# Editing a nanobody against cell division protein BolA

Target, BolA from unclassified Gammaproteobacteria: MQSLGTGDECTRVAMLQSPVFKGGGMDLAKLEIEMKDQLNADQVELALDGNRLSVLAVASCFSDLNRVKRQQKVYAFLNAFIADGTLHAVSIKALSPEELS

Starting nanobody (each chain is numbered sequentially): QVQLQESGGGSVQAGGSLTLSCAASGYTGVILQMGWFRQAPGKENEGVAAIDFVGDTTTYADSVKGRFTISRDNAKDTVYLRMNSLKPEDTAIYYCASFILNLEEDELYRYWGQGTQVTVSS

Computed backbone of the complex, before any changes:
């Protein structure tokens, strides 16, 4: 999928999961790599506990986004897993590198 | 409290059509997605269709693609599931579901409706 965010540091090329409702489970390592690449992130950590996912994402592009926009940006990587019922709850911590210091 | 009110269920002959609706109210956050799940007797709950509230991207189970259409009413936090070419295998309780960001806790949670029965006779 061609990125729509020309000049958008948060999104280089959008490569969203195909929305197929199949019980294949989540590949956290693959998702981590995809999120890190697409966000140009310094850090992405995913933890899955049953149907609850915790996300830590650190990327410079979050500096220009308010709290809701940060949540929406990360949610976009997860929407298919939410739609198929894999995830029932998500906790997202989306920080700029400066907010870590 | 979050309320999801389903309507539109009922009985229909194979090949027929039904439209379900679901209205969300009582929430204090941002809806990110609404959709439908179904559970047939003796079977596991499965996702049927979903629509994102940002960008209106839709998602469908393979078993319903081409027959079901999800849509939403921008003015009323309401989603619709138009079900055409119904088959006996579509018989199930259909549950509305909403995925809502709770701004006070920075948590996204799924909420469920009470369910509405759809029965498709052969």
């Amino acid at each position: 999928m061609q990125s729509l965010g020309t000049g958008d540091e948060c999104t280089r090329v959008a490569m969203l999961q195909s929305p197929v409702f199949k019980g294949g489970g989540m590949d956290l390592a693959k998702l981590e790599i995809e999120m890190k690449d697409q966000l140009n992130a310094d850090q992405v950590e995913l933890a899955l506990d049953g149907n609850r996912l915790s996300v830590l994402a650190v990327a410079s592009c979050f500096s220009d986004l308010n709290r809701v926009k940060r949540q929406q940006k990360v949610y976009a990587f997860l929407n298919a897993f939410i739609a198929d019922g894999t995830l029932h709850a998500v906790s997202i911590k989306a920080l700029s590198p400066e907010e870590l210091s | 409290q979050v309320q999801l009110q389903e309507s539109g269920g009922g009985s229909v002959q194979a090949g027929g059509s039904l439209t379900l609706s679901c209205a969300a109210s009582g929430y204090t956050g941002v809806i990110l997605q609404m959709g439908w799940f179904r559970q047939a007797p003796g079977k596991e709950n499965e996702g049927v269709a979903a629509i994102d509230f940002v960008g209106d991207t839709t998602t469908y189970a393979d078993s319903v693609k081409g027959r079901f259409t999800i849509s939403r009413d921008n003015a009323k936090d309401t989603v619709y599931l138009r079900m055409n070419s119904l088959k006996p295998e579509d018989t199930a309780i259909y549950y509305c579901a909403s995925f809502i960001l709770n701004l006070e806790e920075d948590e996204l949670y799924r909420y469920w409706g009470q369910g509405t029965q759809v029965t498709v006779s052969s």

All structures and binding effects here are model predictions, and none is an experimental finding.

## The binder's loops against the target's helices

Q: Binder Q33, in CDR1, hydrogen-bonds to target Y75 and the backbone of N79 and A83, and rests against I82 and A83. Would Q33M disrupt binding?

A: Yes, predicted binding weakens, and the starting design remains the current lead. The variant has no reliable pose. Methionine is close to glutamine in size but lacks its amide, so the hydrogen bonds probably matter.

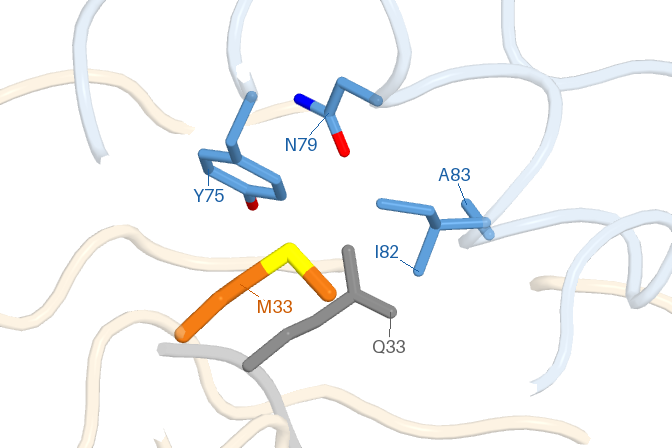
Q33M beside target Y75, N79, I82 and A83, with the old side chain gray, the new one orange and target residues blue. These views use one predicted model apiece and draw its polar contacts as dashes; only those that persist from model to model count as bonds in the text.

Q: In CDR3, binder D106 forms a salt bridge with target R67. Binder R110 touches target I82 and H88 and hydrogen-bonds to the backbone of I82, L87 and H88. Suppose D106Y and R110L were introduced. What would happen?

A: Binding would probably weaken sharply. No dependable complex emerges. Two charged side chains with polar partners disappear together, and this round cannot divide the blame.

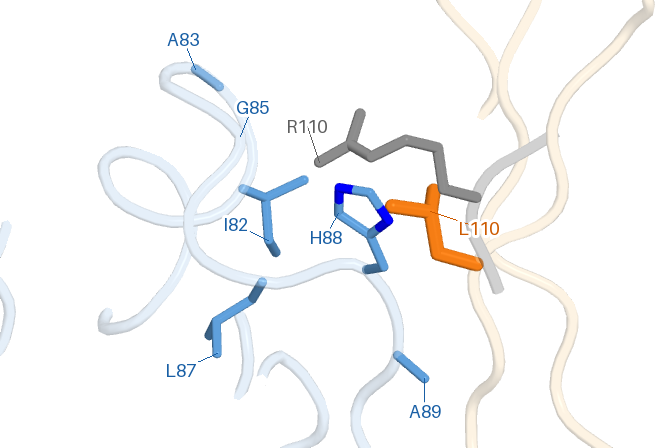
R110L near target I82, L87 and H88.

Q: Binder D52, in CDR2, touches and hydrogen-bonds to target Y75 and N79. Binder L103 leans on target V68 while its backbone bonds to R67. Quick check on D52I with L103D: gain, loss, or wash?

A: A large predicted loss, with no convincing pose. Putting a carboxylate beside nonpolar target V68 may be costly, though the isoleucine could also contribute.

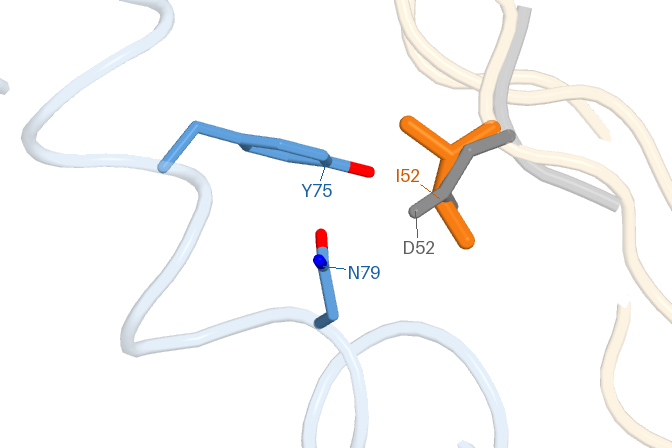
D52I with target Y75 and N79.

Q: Binder L32 lies against target Y75, and binder E104 only grazes target R67. Which label fits L32N with E104Q: beneficial, detrimental, or neutral?

A: Detrimental, by prediction. Binder N32 still meets target Y75, but binder Q33 loses its bond to target A83, and binder D52 and A61 stop packing against target Y75 and F21, respectively. Asparagine may support the aromatic ring less well than leucine, although neither edit is tested alone.

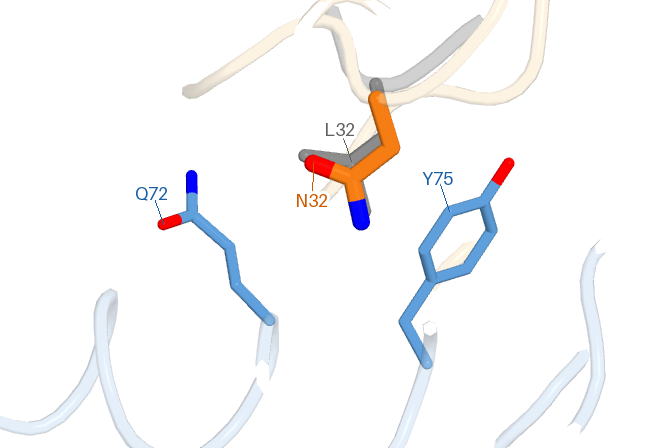
L32N next to target Q72 and Y75.

Q: Binder F99 nestles among target I82, H88, A89 and V90, while binder D106 pairs with target R67. Would the variant with F99Y and D106N bind better or worse than the current lead?

A: Far worse, in the model, which cannot place it with confidence. Both edits are chemically modest, but one adds a hydroxyl to a largely nonpolar patch and the other removes a charge. Either could explain the drop.

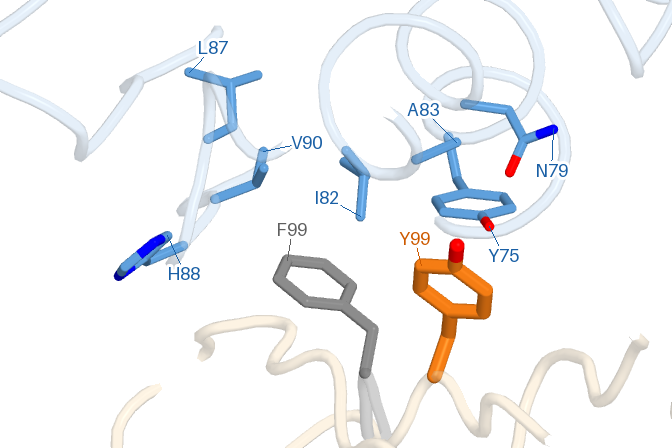
F99Y among target Y75, I82, H88 and V90.

Q: Binder Q33 hydrogen-bonds to target Y75, N79 and A83, and binder D106 bridges to target R67. Does a variant with Q33S and D106Q gain or lose affinity?

A: It loses much of its predicted affinity, and its pose is uncertain. Serine is probably too short to reach the same partners, and glutamine cannot form a salt bridge. Their separate costs are unknown.

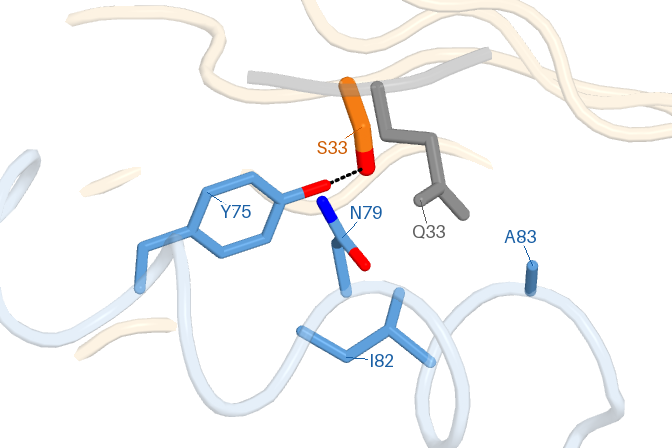
Q33S facing target Y75, N79, I82 and A83.

## The target's strand and the neighboring helix face

Q: Binder G55 has no lasting target contact. Binder L108 packs against target Y75, V90 and I92 and pairs backbone to backbone with V90. Would G55L with L108Q disrupt binding?

A: No, predicted binding improves, and both edits enter the current lead. Binder L55 reaches target M15. Binder Q108 keeps the contact with target Y75 and the backbone bond to V90, giving up the other packing. Binder L101 and L103 gain packing on target V68 and R67, respectively. Binder D106 trades its salt bridge for a backbone bond to target S91, and binder D52 lets go of target Y75. The new nonpolar contacts may outweigh the losses, but neither edit can claim the credit alone.

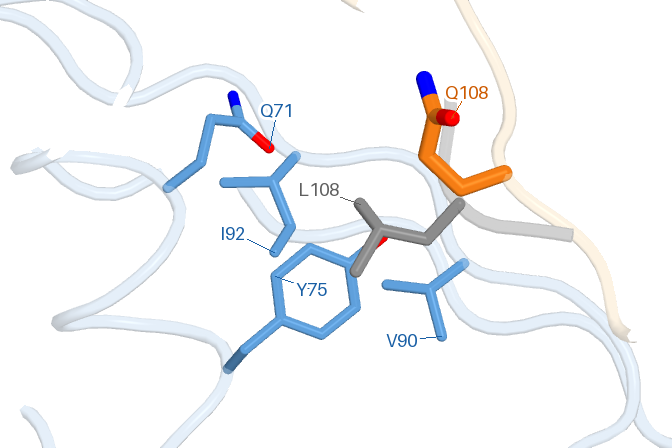
L108Q with target Q71, Y75, V90 and I92.

Q: Binder Q33 now bonds to the backbone of target N79 and A83 and touches I82 and A83. Suppose Q33W were introduced. What would happen to binding?

A: It would probably weaken greatly. Binder W33 lies against target N79 and A83 without those hydrogen bonds. Binder F37 loses target D84 and G85, and binder A50 loses target A83. New contacts from binder E105 to target R67 and binder R110 to target H88 do not compensate. The bulky ring seems to push neighboring surfaces apart.

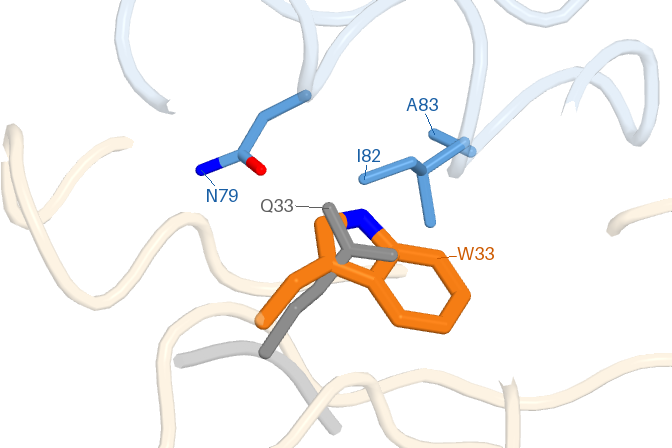
Q33W beside target N79, I82 and A83.

Q: Binder D52 touches and hydrogen-bonds to target N79, and binder R110 bonds to the backbone of target I82 and L87. D52V with R110M: gain, loss, or wash?

A: A predicted gain, and both edits are carried forward. Binder V52 rests on target N79, while binder M110 packs against target I82 and H88 and pairs with the H88 backbone. Binder framework residue W112 also reaches target H88, though binder V54 leaves target Q72. Nonpolar packing may serve here without the cost of stripping water from charged groups, but the two effects are not separated.

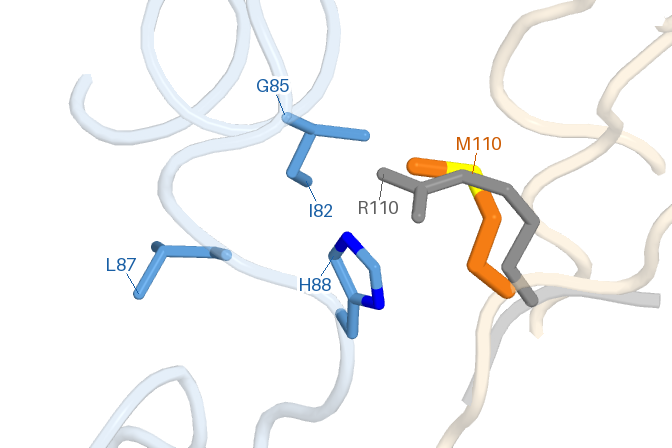
R110M near target I82, G85, L87 and H88.

Q: Binder E105, in CDR3, makes no consistent contact with the target. Is E105T beneficial, detrimental, or neutral?

A: Beneficial, by prediction, so it joins the current lead. Binder T105 has no regular partner either. Elsewhere, binder L32 and Q33 gain hydrogen bonds to target Y75, and Q33 also packs against it. Binder D106 loses its bond to target S91, and binder E107 leaves target A89. Direct contacts do not explain the gain, which may reflect a change in how the loop sits.

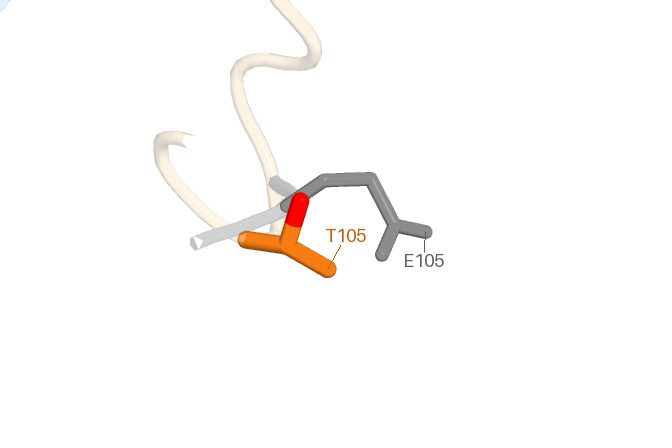
E105T, with no target residue close enough to draw.

Q: Binder V54 touches target Q72 and Y75 in the current lead, and binder Y109 rests on target A89. Would V54L with Y109H bind better or worse?

A: Neither; computed binding is about the same, and the edits are not kept. Binder L54 has no stable contact, binder H109 only brushes target R52, H88 and A89, and binder T57 and T59 lose target P19. The lost contacts appear to contribute little.

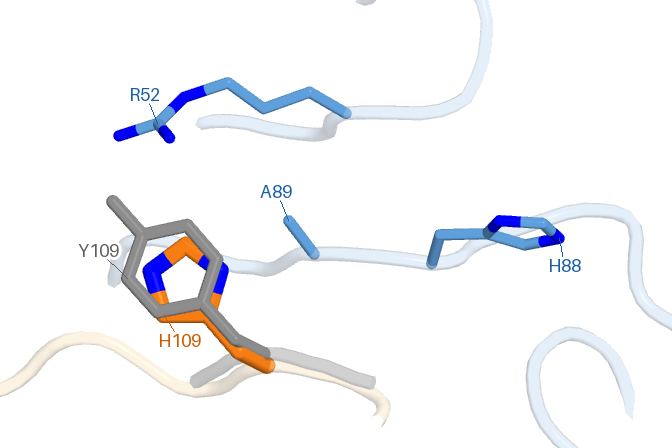
Y109H with target R52, H88 and A89.

Q: Binder Q108 hydrogen-bonds to target Q71 and touches V90, while binder M110 touches target I82 and H88. Their backbones pair with target V90 and H88, respectively. Does Q108E with M110Y gain or lose affinity?

A: Predicted affinity falls steeply, and no trustworthy pose is found. A partly buried charge or a rigid ring in place of flexible methionine might upset the backbone pairing.

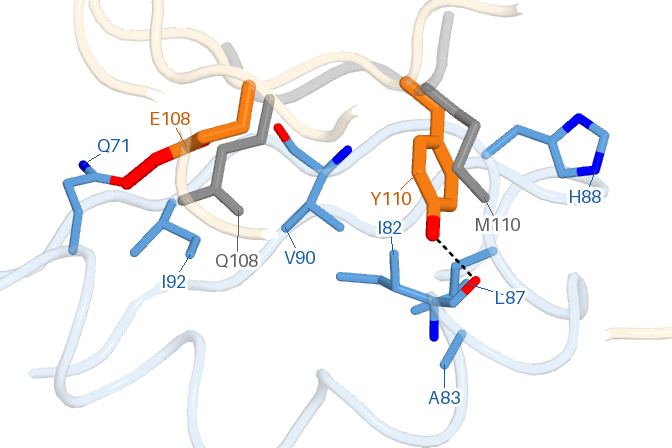
Q108E and M110Y along target Q71, I82, H88 and V90.

Q: Binder Q33 now hydrogen-bonds to target Y75 and the N79 backbone, and packs against both residues and I82. Would Q33R disrupt binding?

A: Yes, severely, in the model. Binder R33 keeps a bond to target Y75 and touches I82 and A83, but the pose shifts. Binder L55 moves onto target Y75 and N79, while binder L32 loses its bond to Y75, and binder F37 and V52 lose target D84 and N79, respectively. Hydrogen bonding alone seems insufficient when the side chain is longer and charged.

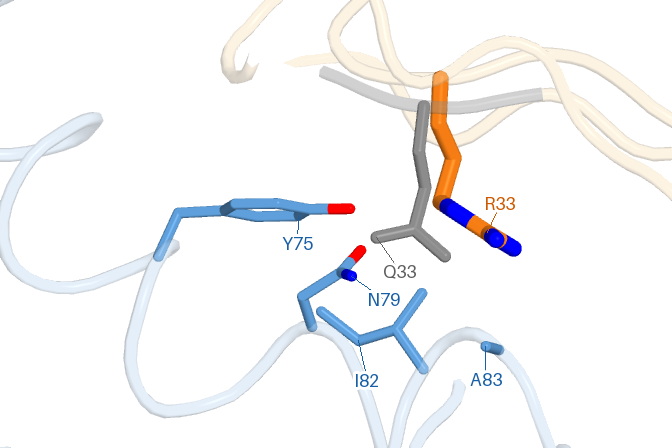
Q33R among target Y75, N79, I82 and A83.

## The rim and the helix from target R67 to Y75

Q: Binder E104 skims target R67, and binder Y109 sits against target A89. Suppose E104F and Y109H were introduced. What would happen to binding?

A: Probably little change, and the current lead stands. Binder F104 still only skims target R67, and binder H109 lightly touches target H88 and A89. Binder V54 loses target Y75, and binder T57 and T59 lose target P19. Both edited side chains are probably too peripheral to matter much.

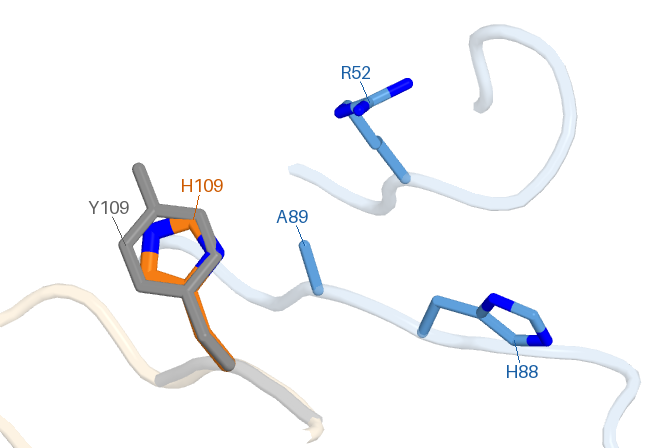
Y109H beside target R52, H88 and A89.

Q: Binder V54 contacts target Q72 and Y75, and binder T59 contacts target P19 and F21. Quick check on V54L with T59Y: gain, loss, or wash?

A: A predicted wash, so neither edit is kept. Binder Y59 hydrogen-bonds to target N79 and packs against N79, A80 and A83. Binder L54 just grazes target Q72, and binder T57 loses target P19. The new helix contacts may simply offset those given up.

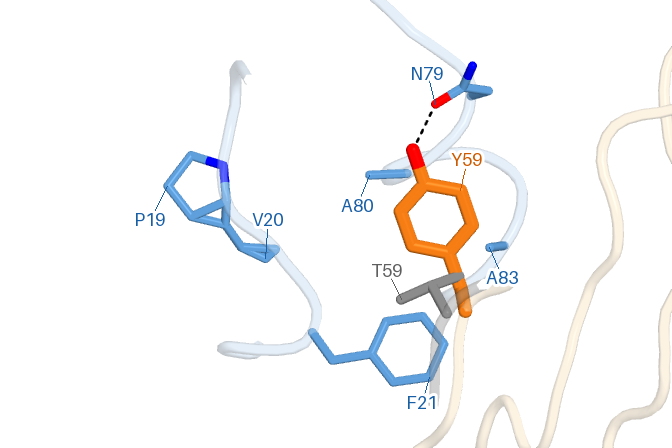
T59Y with target P19, F21, N79, A80 and A83.

Q: Binder V54 rests on target Q72 and Y75, and binder L101 on target Q71. Which label suits V54T with L101Y: beneficial, detrimental, or neutral?

A: Neutral, as modelled, leaving the current lead unchanged. Binder T54 keeps target Q72, while binder Y101 bonds to target R67 and touches V68 and Q71. Binder Q33, T57 and D106 lose packing on target N79, P19 and Q71, respectively, so gains and losses plausibly cancel.

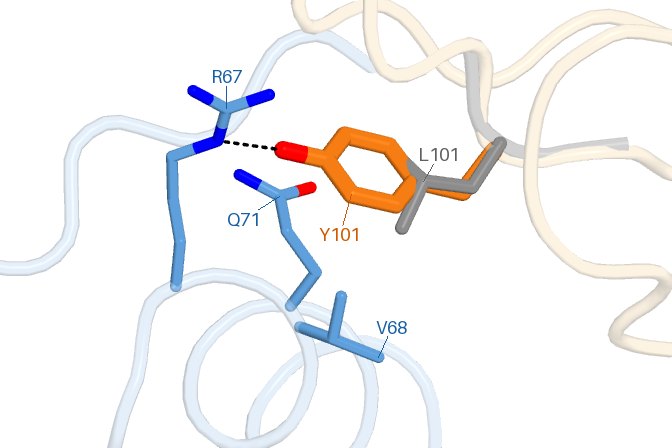
L101Y near target R67, V68 and Q71.

Q: Binder L32 packs against target Y75 and hydrogen-bonds to it through its own backbone. Would L32P bind better or worse than the current lead?

A: Much worse, by prediction, with no reliable pose. Proline lacks a backbone NH and restricts the chain's shape, so it may break that bond or distort CDR1 beside binder Q33.

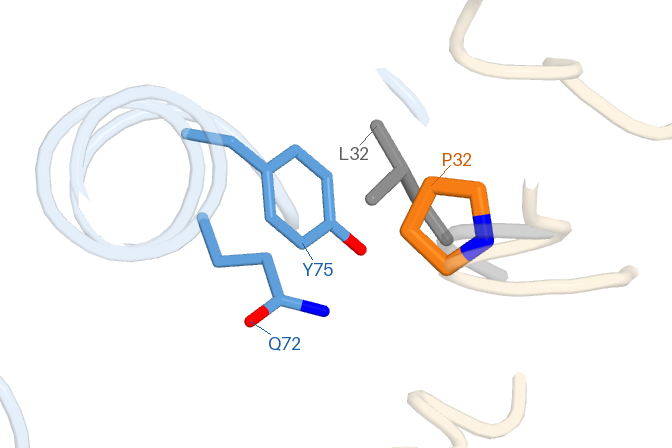
L32P laid onto the earlier design's pose, with target Q72 and Y75.

Q: The backbone of binder L103 bonds to target R67. Binder Q108 bonds to target Q71, touches V90 and pairs with its backbone. Does L103E with Q108R gain or lose affinity?

A: It is expected to lose a great deal, and its placement is uncertain. As in the third round, an acid at binder position 103 accompanies a large drop. However, a long, charged arginine could also crowd the target strand, so the cause stays open.

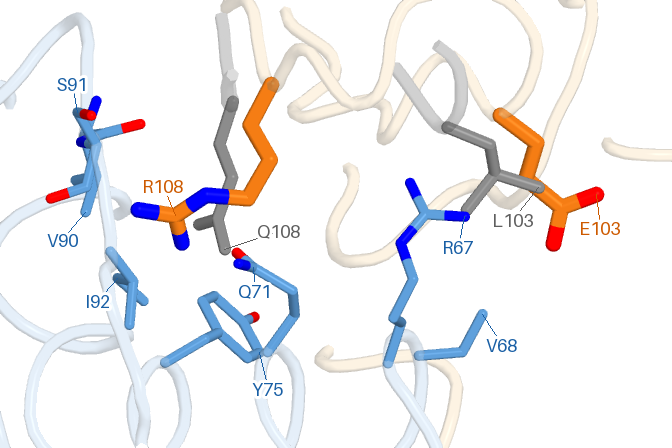
Q108R and L103E laid onto the earlier design's pose, with target R67, V68, Q71, Y75 and V90.

## The whole interface

The best design carries D52V, G55L, E105T, L108Q and R110M. It is predicted to bind far better than the start, with a confidently modelled interface.

Final sequence: QVQLQESGGGSVQAGGSLTLSCAASGYTGVILQMGWFRQAPGKENEGVAAIVFVLDTTTYADSVKGRFTISRDNAKDTVYLRMNSLKPEDTAIYYCASFILNLETDEQYMYWGQGTQVTVSS

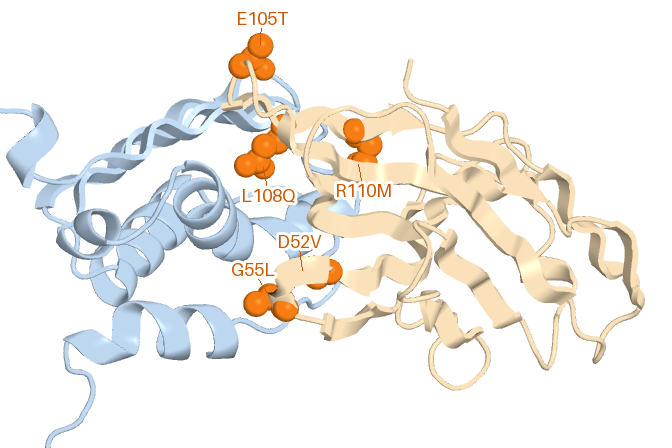
The final complex, with the target pale blue, the binder pale orange and side chains that differ from the start as orange spheres.

The predictions favor a close fit on the target's helix face at Y75, N79, I82 and A83. Binder position 33 gives the clearest lesson: glutamine, with its neutral amide, beats methionine, tryptophan and arginine in single edits. Around it, binder L32, F37, A50, V52 and F99 supply nonpolar packing.

Along target H88 to V90, the predictions favor backbone pairing from binder positions 108 and 110, with flexible, uncharged glutamine and methionine as side chains. Each arrives with a second edit, so its own value is uncertain. Aspartate is the safest choice at binder position 106, where it again bridges to target R67 in the final design. Every variant replacing it fares far worse in the model, though none replaces it alone.

Binder positions 54, 59, 101, 104 and 109 tolerate the paired edits tried, without predicted gain, while T105 shows that a residue can help without a steady contact. The predictions argue against proline at binder position 32 and bulk or charge at 33. On the weaker evidence of paired edits, they also discourage asparagine at 32, tyrosine at 99 or 110, acids at 103 and either charge at 108.